# A Minibinder for a Psychromonas DUF1059 Protein

A methionine near the end of a helix is the most distinctive residue of this site on the DUF1059 domain-containing protein from Psychromonas. With a neighboring methionine, a valine and a leucine, it forms a hydrophobic patch bordered by charged and polar side chains.

Target sequence: MKTMTCRQLGGACEQSFQGETLEEIIEQNKLHIVEMMMQQDEQHIEAARKVKVLMEDSEAKRAWFANKQQLFDELPED

Starting minibinder, 75 residues: QSMGEAMEQGLKNLIRMLKEVPEKRMARIFIRKLRRVLRPMRRAVRRGDERAVRRIVRRQRRLVRNVVKFLARNM

Here is the predicted structure of the unmutated complex.
């Protein structure tokens, strides 16, 4: 079990998520981002827009996931 | 901003996000369901009917949760 924040995943705040894998943490963050967008949180809307643009480039997408996987791997266990 | 006004705007925001999803069939179903909620919500907010607002919010919690999950998977 490891902990990552919204900001570490390209978001806009310090909301934290726990998971056994990066994928579990990303899933929780995606739910959080939709909830923030529903509430019109402009910082999360802008952060989500930047990540979306990045994800349209397949090399940038792979680099993003590789970077986040490395961050997750380097974190201590909770 | 009242709880009703915030919820009304939240429903509008969910509809806007659903219009952007590639998966159109389920998105259209959710938009129709949300519009059926939005109309009475707007009416309750306009009248200042806080009991009606709370009733709608409570009754539609599952729908809102399912829409949020769908958006998270499909955006």
């Amino acid at each position: 079990m490891k902990t990552m924040t919204c900001r570490q995943l390209g978001g806009a705040c310090e909301q934290s998520f726990q998971g056994e894998t990066l994928e579990e943490i990303i899933e929780q963050n995606k739910l959080h981002i939709v909830e923030m967008m529903m509430q019109q949180d402009e910082q999360h809307i802008e952060a989500a827009r930047k990540v979306k643009v990045l994800m349209e480039d397949s090399e940038a997408k792979r680099a993003w996931f590789a970077n986040k996987q490395q961050l997750f791997d380097e974190l201590p266990e909770d | 901003q009242s709880m009703g006004e915030a919820m009304e705007q939240g429903l509008k925001n969910l509809i806007r996000m659903l219009k952007e999803v590639p998966e159109k069939r389920m998105a259209r179903i959710f938009i129709r369901k949300l519009r059926r909620v939005l109309r009475p919500m707007r009416r309750a907010v306009r009248r200042g009917d806080e009991r009606a607002v709370r009733r709608i919010v409570r009754r539609q919690r599952r729908l809102v949760r399912n829409v949020v999950k769908f958006l998270a998977r499909n955006m």

All structures and changes in binding described here were computed predictions, and none was checked by experiment.

In the starting model, binder helix 1 placed Asn13, Leu14 and Met17 around target Met38. On binder helix 3, Val68 and Leu71 met target Val34, while Ala72 lay against target Lys30 and Leu31. Below, residues belong to the binder unless identified as the target's.

## Helix 3 along the target helix

The first variant changed Val68 to Ile and came out ahead in the prediction. Valine had touched only target Val34, whereas isoleucine also reached target Glu35. Its extra carbon may have extended the packing while keeping a similar branched shape. Although Gln9 lost its contact with target Gln40, this variant became the current lead.

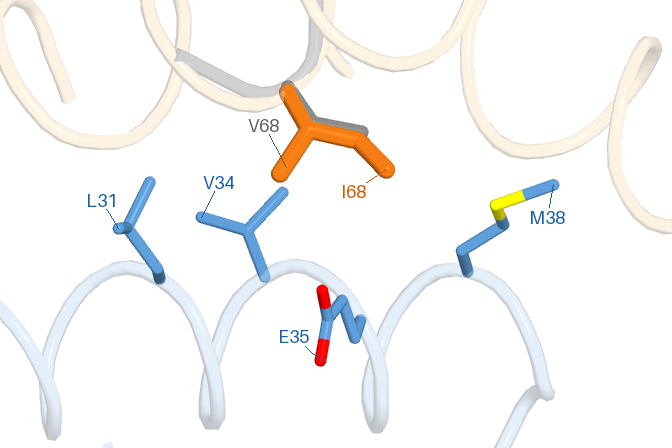
Val68 to Ile, with the old side chain gray, the new one orange, and target Leu31, Val34, Glu35 and Met38 blue. Each close-up shows one of several predicted models, with close polar atoms joined by dashes; only those that persist from model to model count as bonds in the text.

Combining Lys12 to Glu with Ile68 to Val decreased predicted affinity. Position 12 had no steady contact with either charge, and valine gave up target Glu35. The two effects could not be separated, and neither mutation was kept.

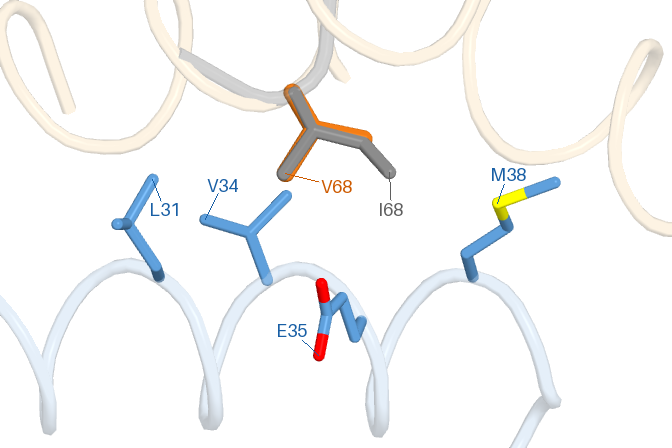
Ile68 to Val beside target Leu31, Val34, Glu35 and Met38.

Ala72 to Val was computed to be strongly unfavorable. Alanine had nestled against target Lys30 and Leu31, its backbone hydrogen-bonded to that lysine, but the variant could not be placed reliably on the target. The helices probably approached too closely here to admit a branched side chain.

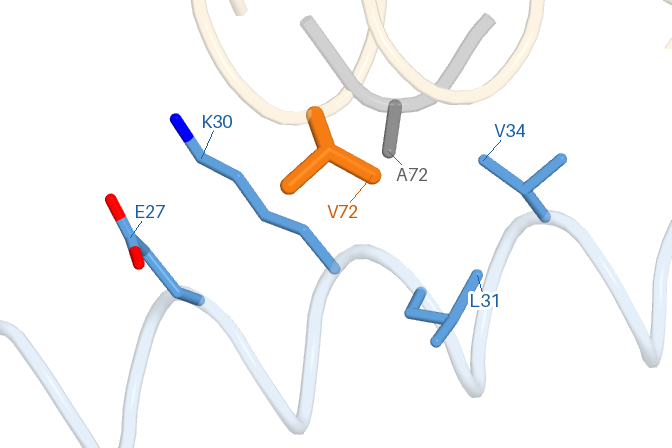
Ala72 to Val with target Glu27, Lys30, Leu31 and Val34.

With Val64 to Ala and Ile68 to Leu, the modelled interface deteriorated. Leucine still met target Val34 and Glu35, but alanine lost valine's contact with target Met38, and Lys69 left target Leu31. Either the shorter side chain at 64 or the altered branching at 68 could have loosened the fit.

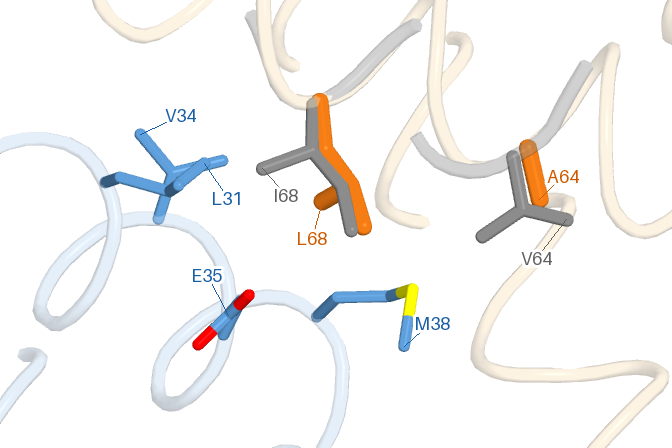
Val64 to Ala and Ile68 to Leu near target Leu31, Val34, Glu35 and Met38.

A variant carrying Ile68 to Gln and Ala72 to Leu came out behind in the prediction. The binder adopted a different pose: glutamine left target Val34 and Glu35 and only grazed target Lys30, Ile33 and Met37, while leucine lay against target Met37, Ala48 and Lys52. Added polarity at 68, added bulk at 72, or both may have disfavored the original arrangement. The current lead still carried only Val68 to Ile.

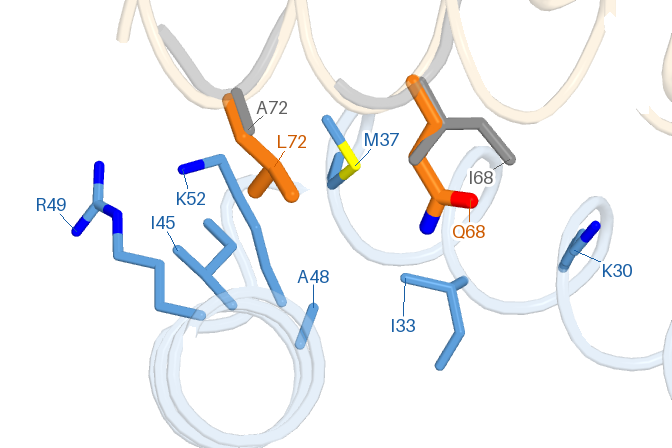
Ile68 to Gln and Ala72 to Leu, with the old binder laid onto the new pose, near target Lys30, Ile33, Met37, Ala48 and Lys52.

## Helix 1 and the paired target methionines

Changing Met17 to Val sharply decreased predicted affinity. Methionine had spanned target Met37 and Met38, and with valine no dependable binding arrangement emerged. A short, branched residue presumably could not replace the reach of a long, flexible one.

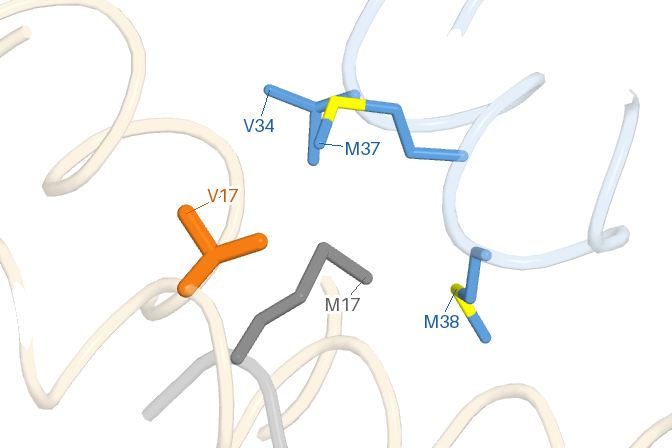
Met17 to Val facing target Val34, Met37 and Met38.

Leu14 to Phe fell far behind in the prediction. Leucine had rested against target Met38, whereas the variant had no convincing placement. Since both residues are hydrophobic, the size and rigidity of the ring were the likely difficulty.

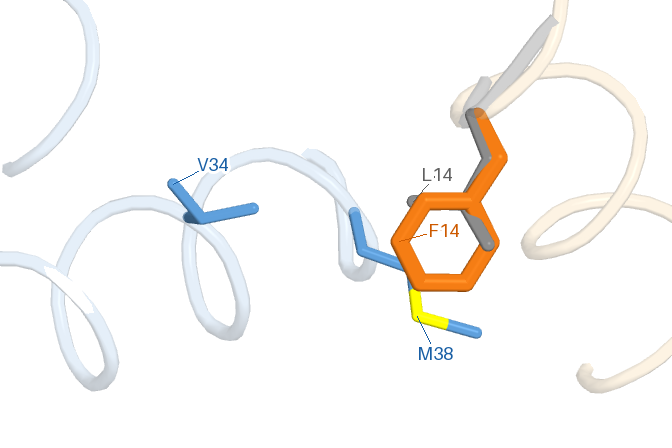
Leu14 to Phe, with the variant laid onto the earlier design's pose, beside target Val34 and Met38.

When Met7 to Lys was paired with Gln9 to Asn, the modelled interface improved. Met7 had touched target Met38 in the current lead, but lysine made no steady contact, and neither did either residue at position 9. The contacts did not explain the gain or show which mutation supplied it. Both were carried forward.

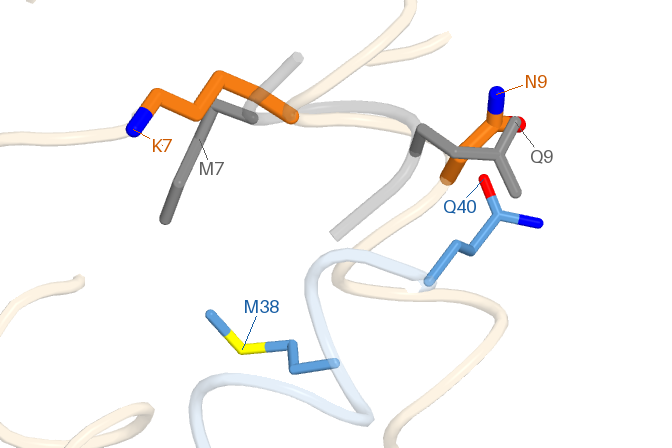
Met7 to Lys and Gln9 to Asn with target Met38 and Gln40.

## The end of helix 3

Asn74 to Gln was computed to be favorable and joined the current lead. Neither amide contacted the target steadily, but neighboring Met75 gained a contact with target Lys30. Glutamine generally suits helices better than asparagine, so it may have helped position the binder's last residue.

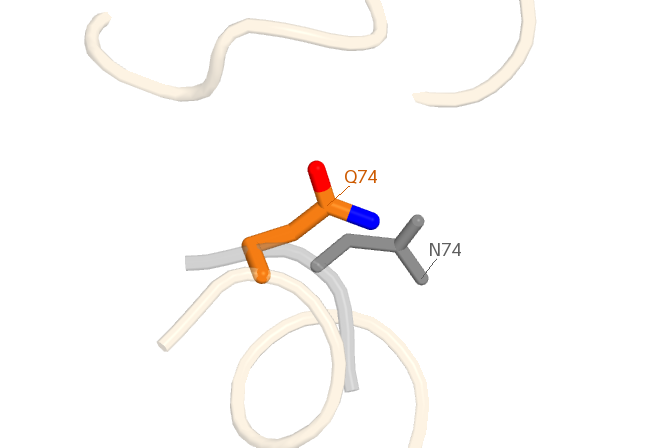
Asn74 to Gln, with no target residue close enough to be drawn.

## The side chains around target Met38

The modelled interface deteriorated greatly with Asn13 to Gln and Met17 to Ala. Asn13 had hydrogen-bonded to the backbone of target Met38 and lain against target Met38 and Gln40; the longer glutamine only brushed that region. Alanine lost Met17's contacts with both target methionines, although Val64 gained one with target Met38. The missing hydrogen bond and the lost packing were both plausible causes.

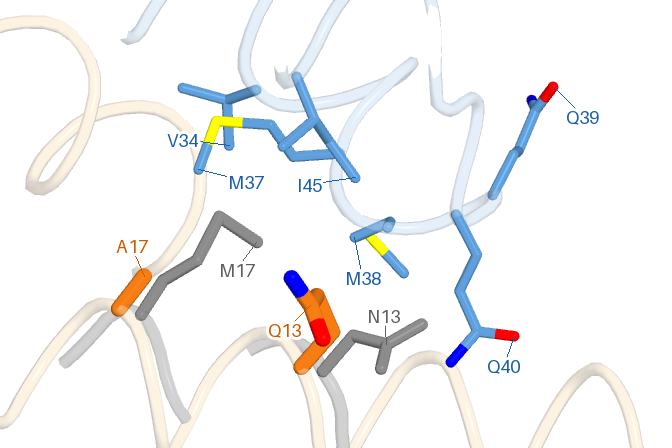
Asn13 to Gln and Met17 to Ala near target Met37, Met38, Gln40 and Ile45.

Leu14 to Trp produced a large decrease in predicted affinity. Tryptophan retained the contact with target Met38 and added target Val34, so touching more residues did not mean a better fit. As with phenylalanine, an aromatic ring was probably too bulky for this position.

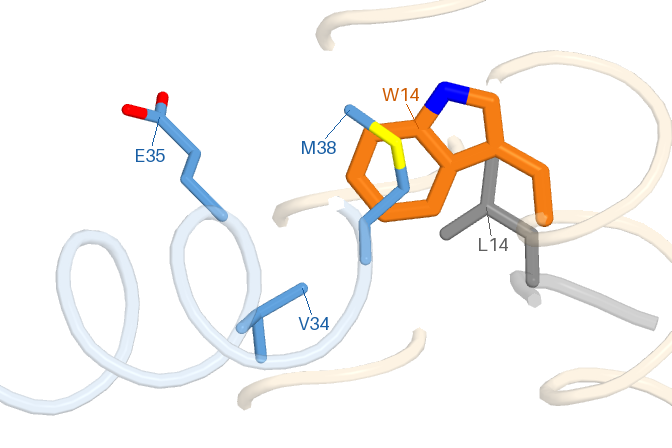
Leu14 to Trp beside target Val34, Glu35 and Met38.

The Leu14 to Ile variant came out behind in the prediction. Isoleucine only skimmed target Met38, and Met17 lost that methionine while gaining target Val34. Because leucine and isoleucine are isomers, the result suggested that the position of the branch mattered as well as size.

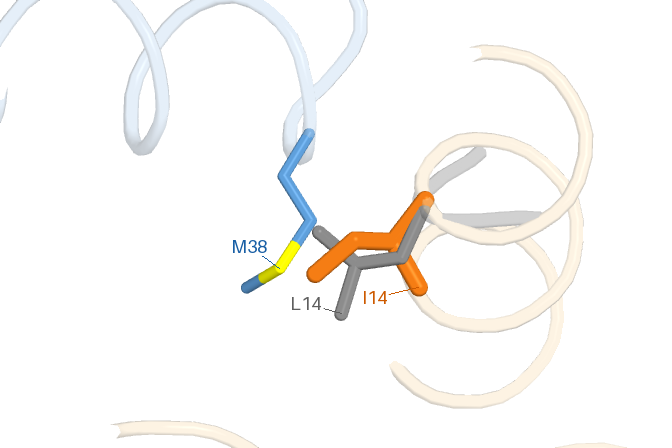
Leu14 to Ile next to target Met38.

Together, Asn9 to Val and Leu14 to Trp were computed to be highly unfavorable. Asn9 had lightly touched target Met38 and Gln40, and Leu14 had leaned on the same methionine, but the variant found no reliable pose. Tryptophan alone had already been very costly, leaving valine's contribution uncertain. The current lead kept its helix 1 unchanged.

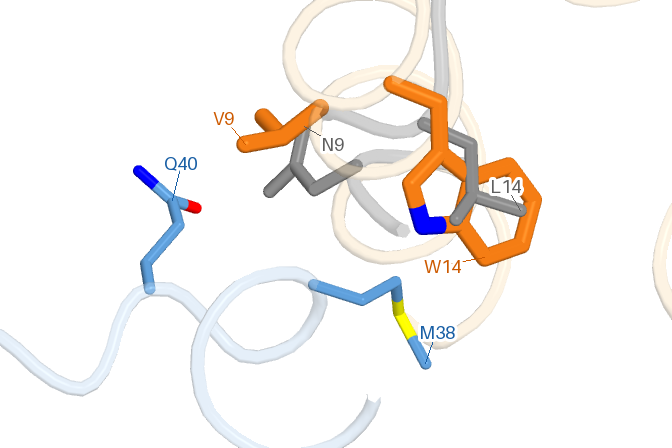
Asn9 to Val and Leu14 to Trp with target Met38 and Gln40.

## The binder's C-terminal region and target Lys30 to Glu35

Predicted affinity decreased when Met75 was changed to Asp. Methionine had lain along target Lys30 and Ile33, and aspartate replaced this packing with a salt bridge to the lysine. A charge pair competing with water at the edge of the interface was apparently worth less than the nonpolar contact.

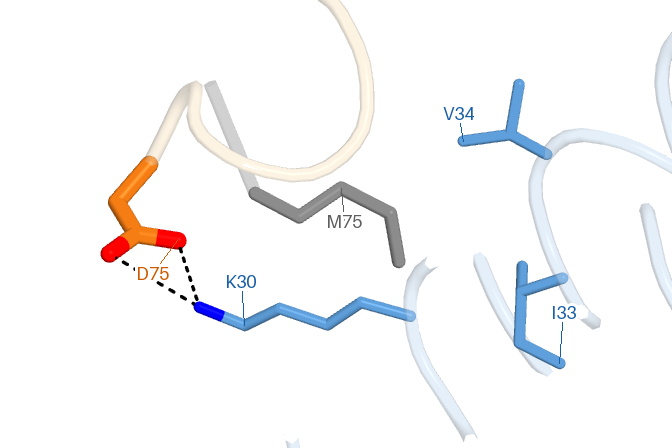
Met75 to Asp near target Lys30, Ile33 and Val34.

Ile68 to Tyr made the modelled interface deteriorate severely. Tyrosine kept target Val34 and Glu35 and added target Met38, while Met17 gained target Val34. These contacts alone did not explain the loss, though the large ring may have crowded the helices or buried its hydroxyl unfavorably.

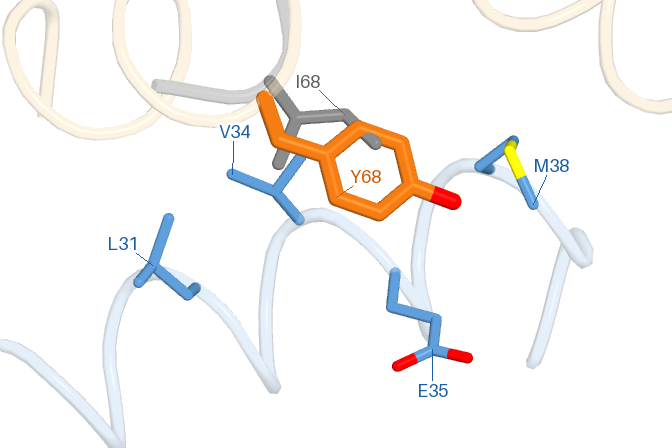
Ile68 to Tyr facing target Leu31, Val34, Glu35 and Met38.

Ile68 to Val, made alone, came out about level in the prediction. Valine again held target Val34 without reaching target Glu35. Isoleucine stayed in the current lead, but its earlier advantage did not reappear, suggesting that the extra contact was dispensable in this background.

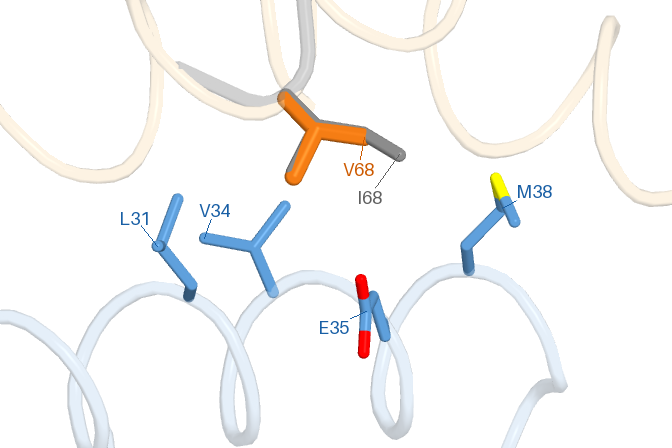
Ile68 to Val with target Leu31, Val34, Glu35 and Met38.

Pairing Ile68 to Val with Gln74 to Asn was computed to be unfavorable. Valine lost target Glu35, and Met75 lost target Lys30 and Ile33, although Ala72 gained a backbone hydrogen bond to that lysine. Position 74 itself still made no steady contact. Since valine alone had been roughly neutral, the result pointed to Gln74, perhaps acting through Met75.

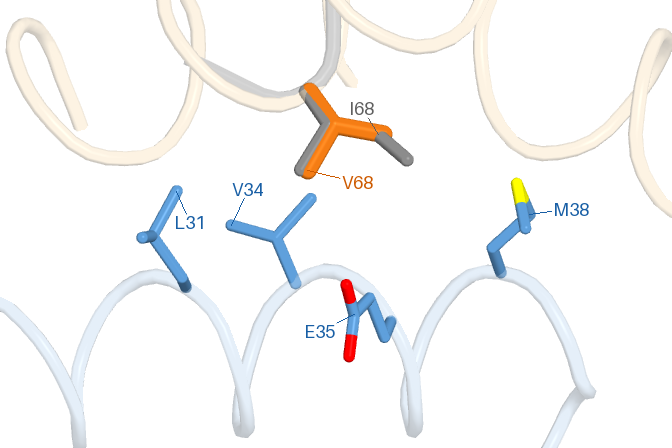
Ile68 to Val near target Leu31, Val34, Glu35 and Met38.

## The whole interface

The best design carried Met7 to Lys, Gln9 to Asn, Val68 to Ile and Asn74 to Gln, and came out far ahead of the start in the prediction. Its interface was modelled with confidence and included a salt bridge between Arg65 and target Glu35.

Final sequence: QSMGEAKENGLKNLIRMLKEVPEKRMARIFIRKLRRVLRPMRRAVRRGDERAVRRIVRRQRRLVRNVIKFLARQM

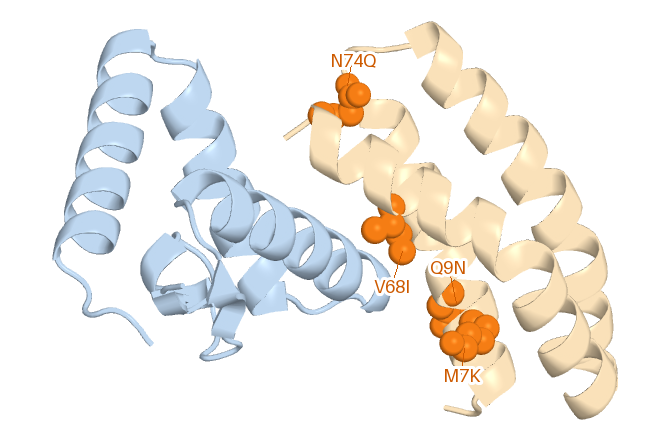
The final complex, with the target pale blue, the binder pale orange, and side chains that differ from the start as orange spheres.

The predictions favored a close, largely hydrophobic fit around target Val34 and Met38. On helix 1, this meant a short amide at Asn13 to bond with the target backbone, leucine's particular shape at 14, and a long, flexible Met17 across both target methionines. On helix 3, it meant isoleucine or valine at 68 beside Leu71, a small Ala72, and a nonpolar Met75 just beyond the helix. Away from steady contact, the predictions preferred Gln74 and the pairing of Lys7 with Asn9. They disfavored aromatic rings at 14 and 68, shorter side chains at 17, added bulk at 72, and trading the packing at 75 for a salt bridge.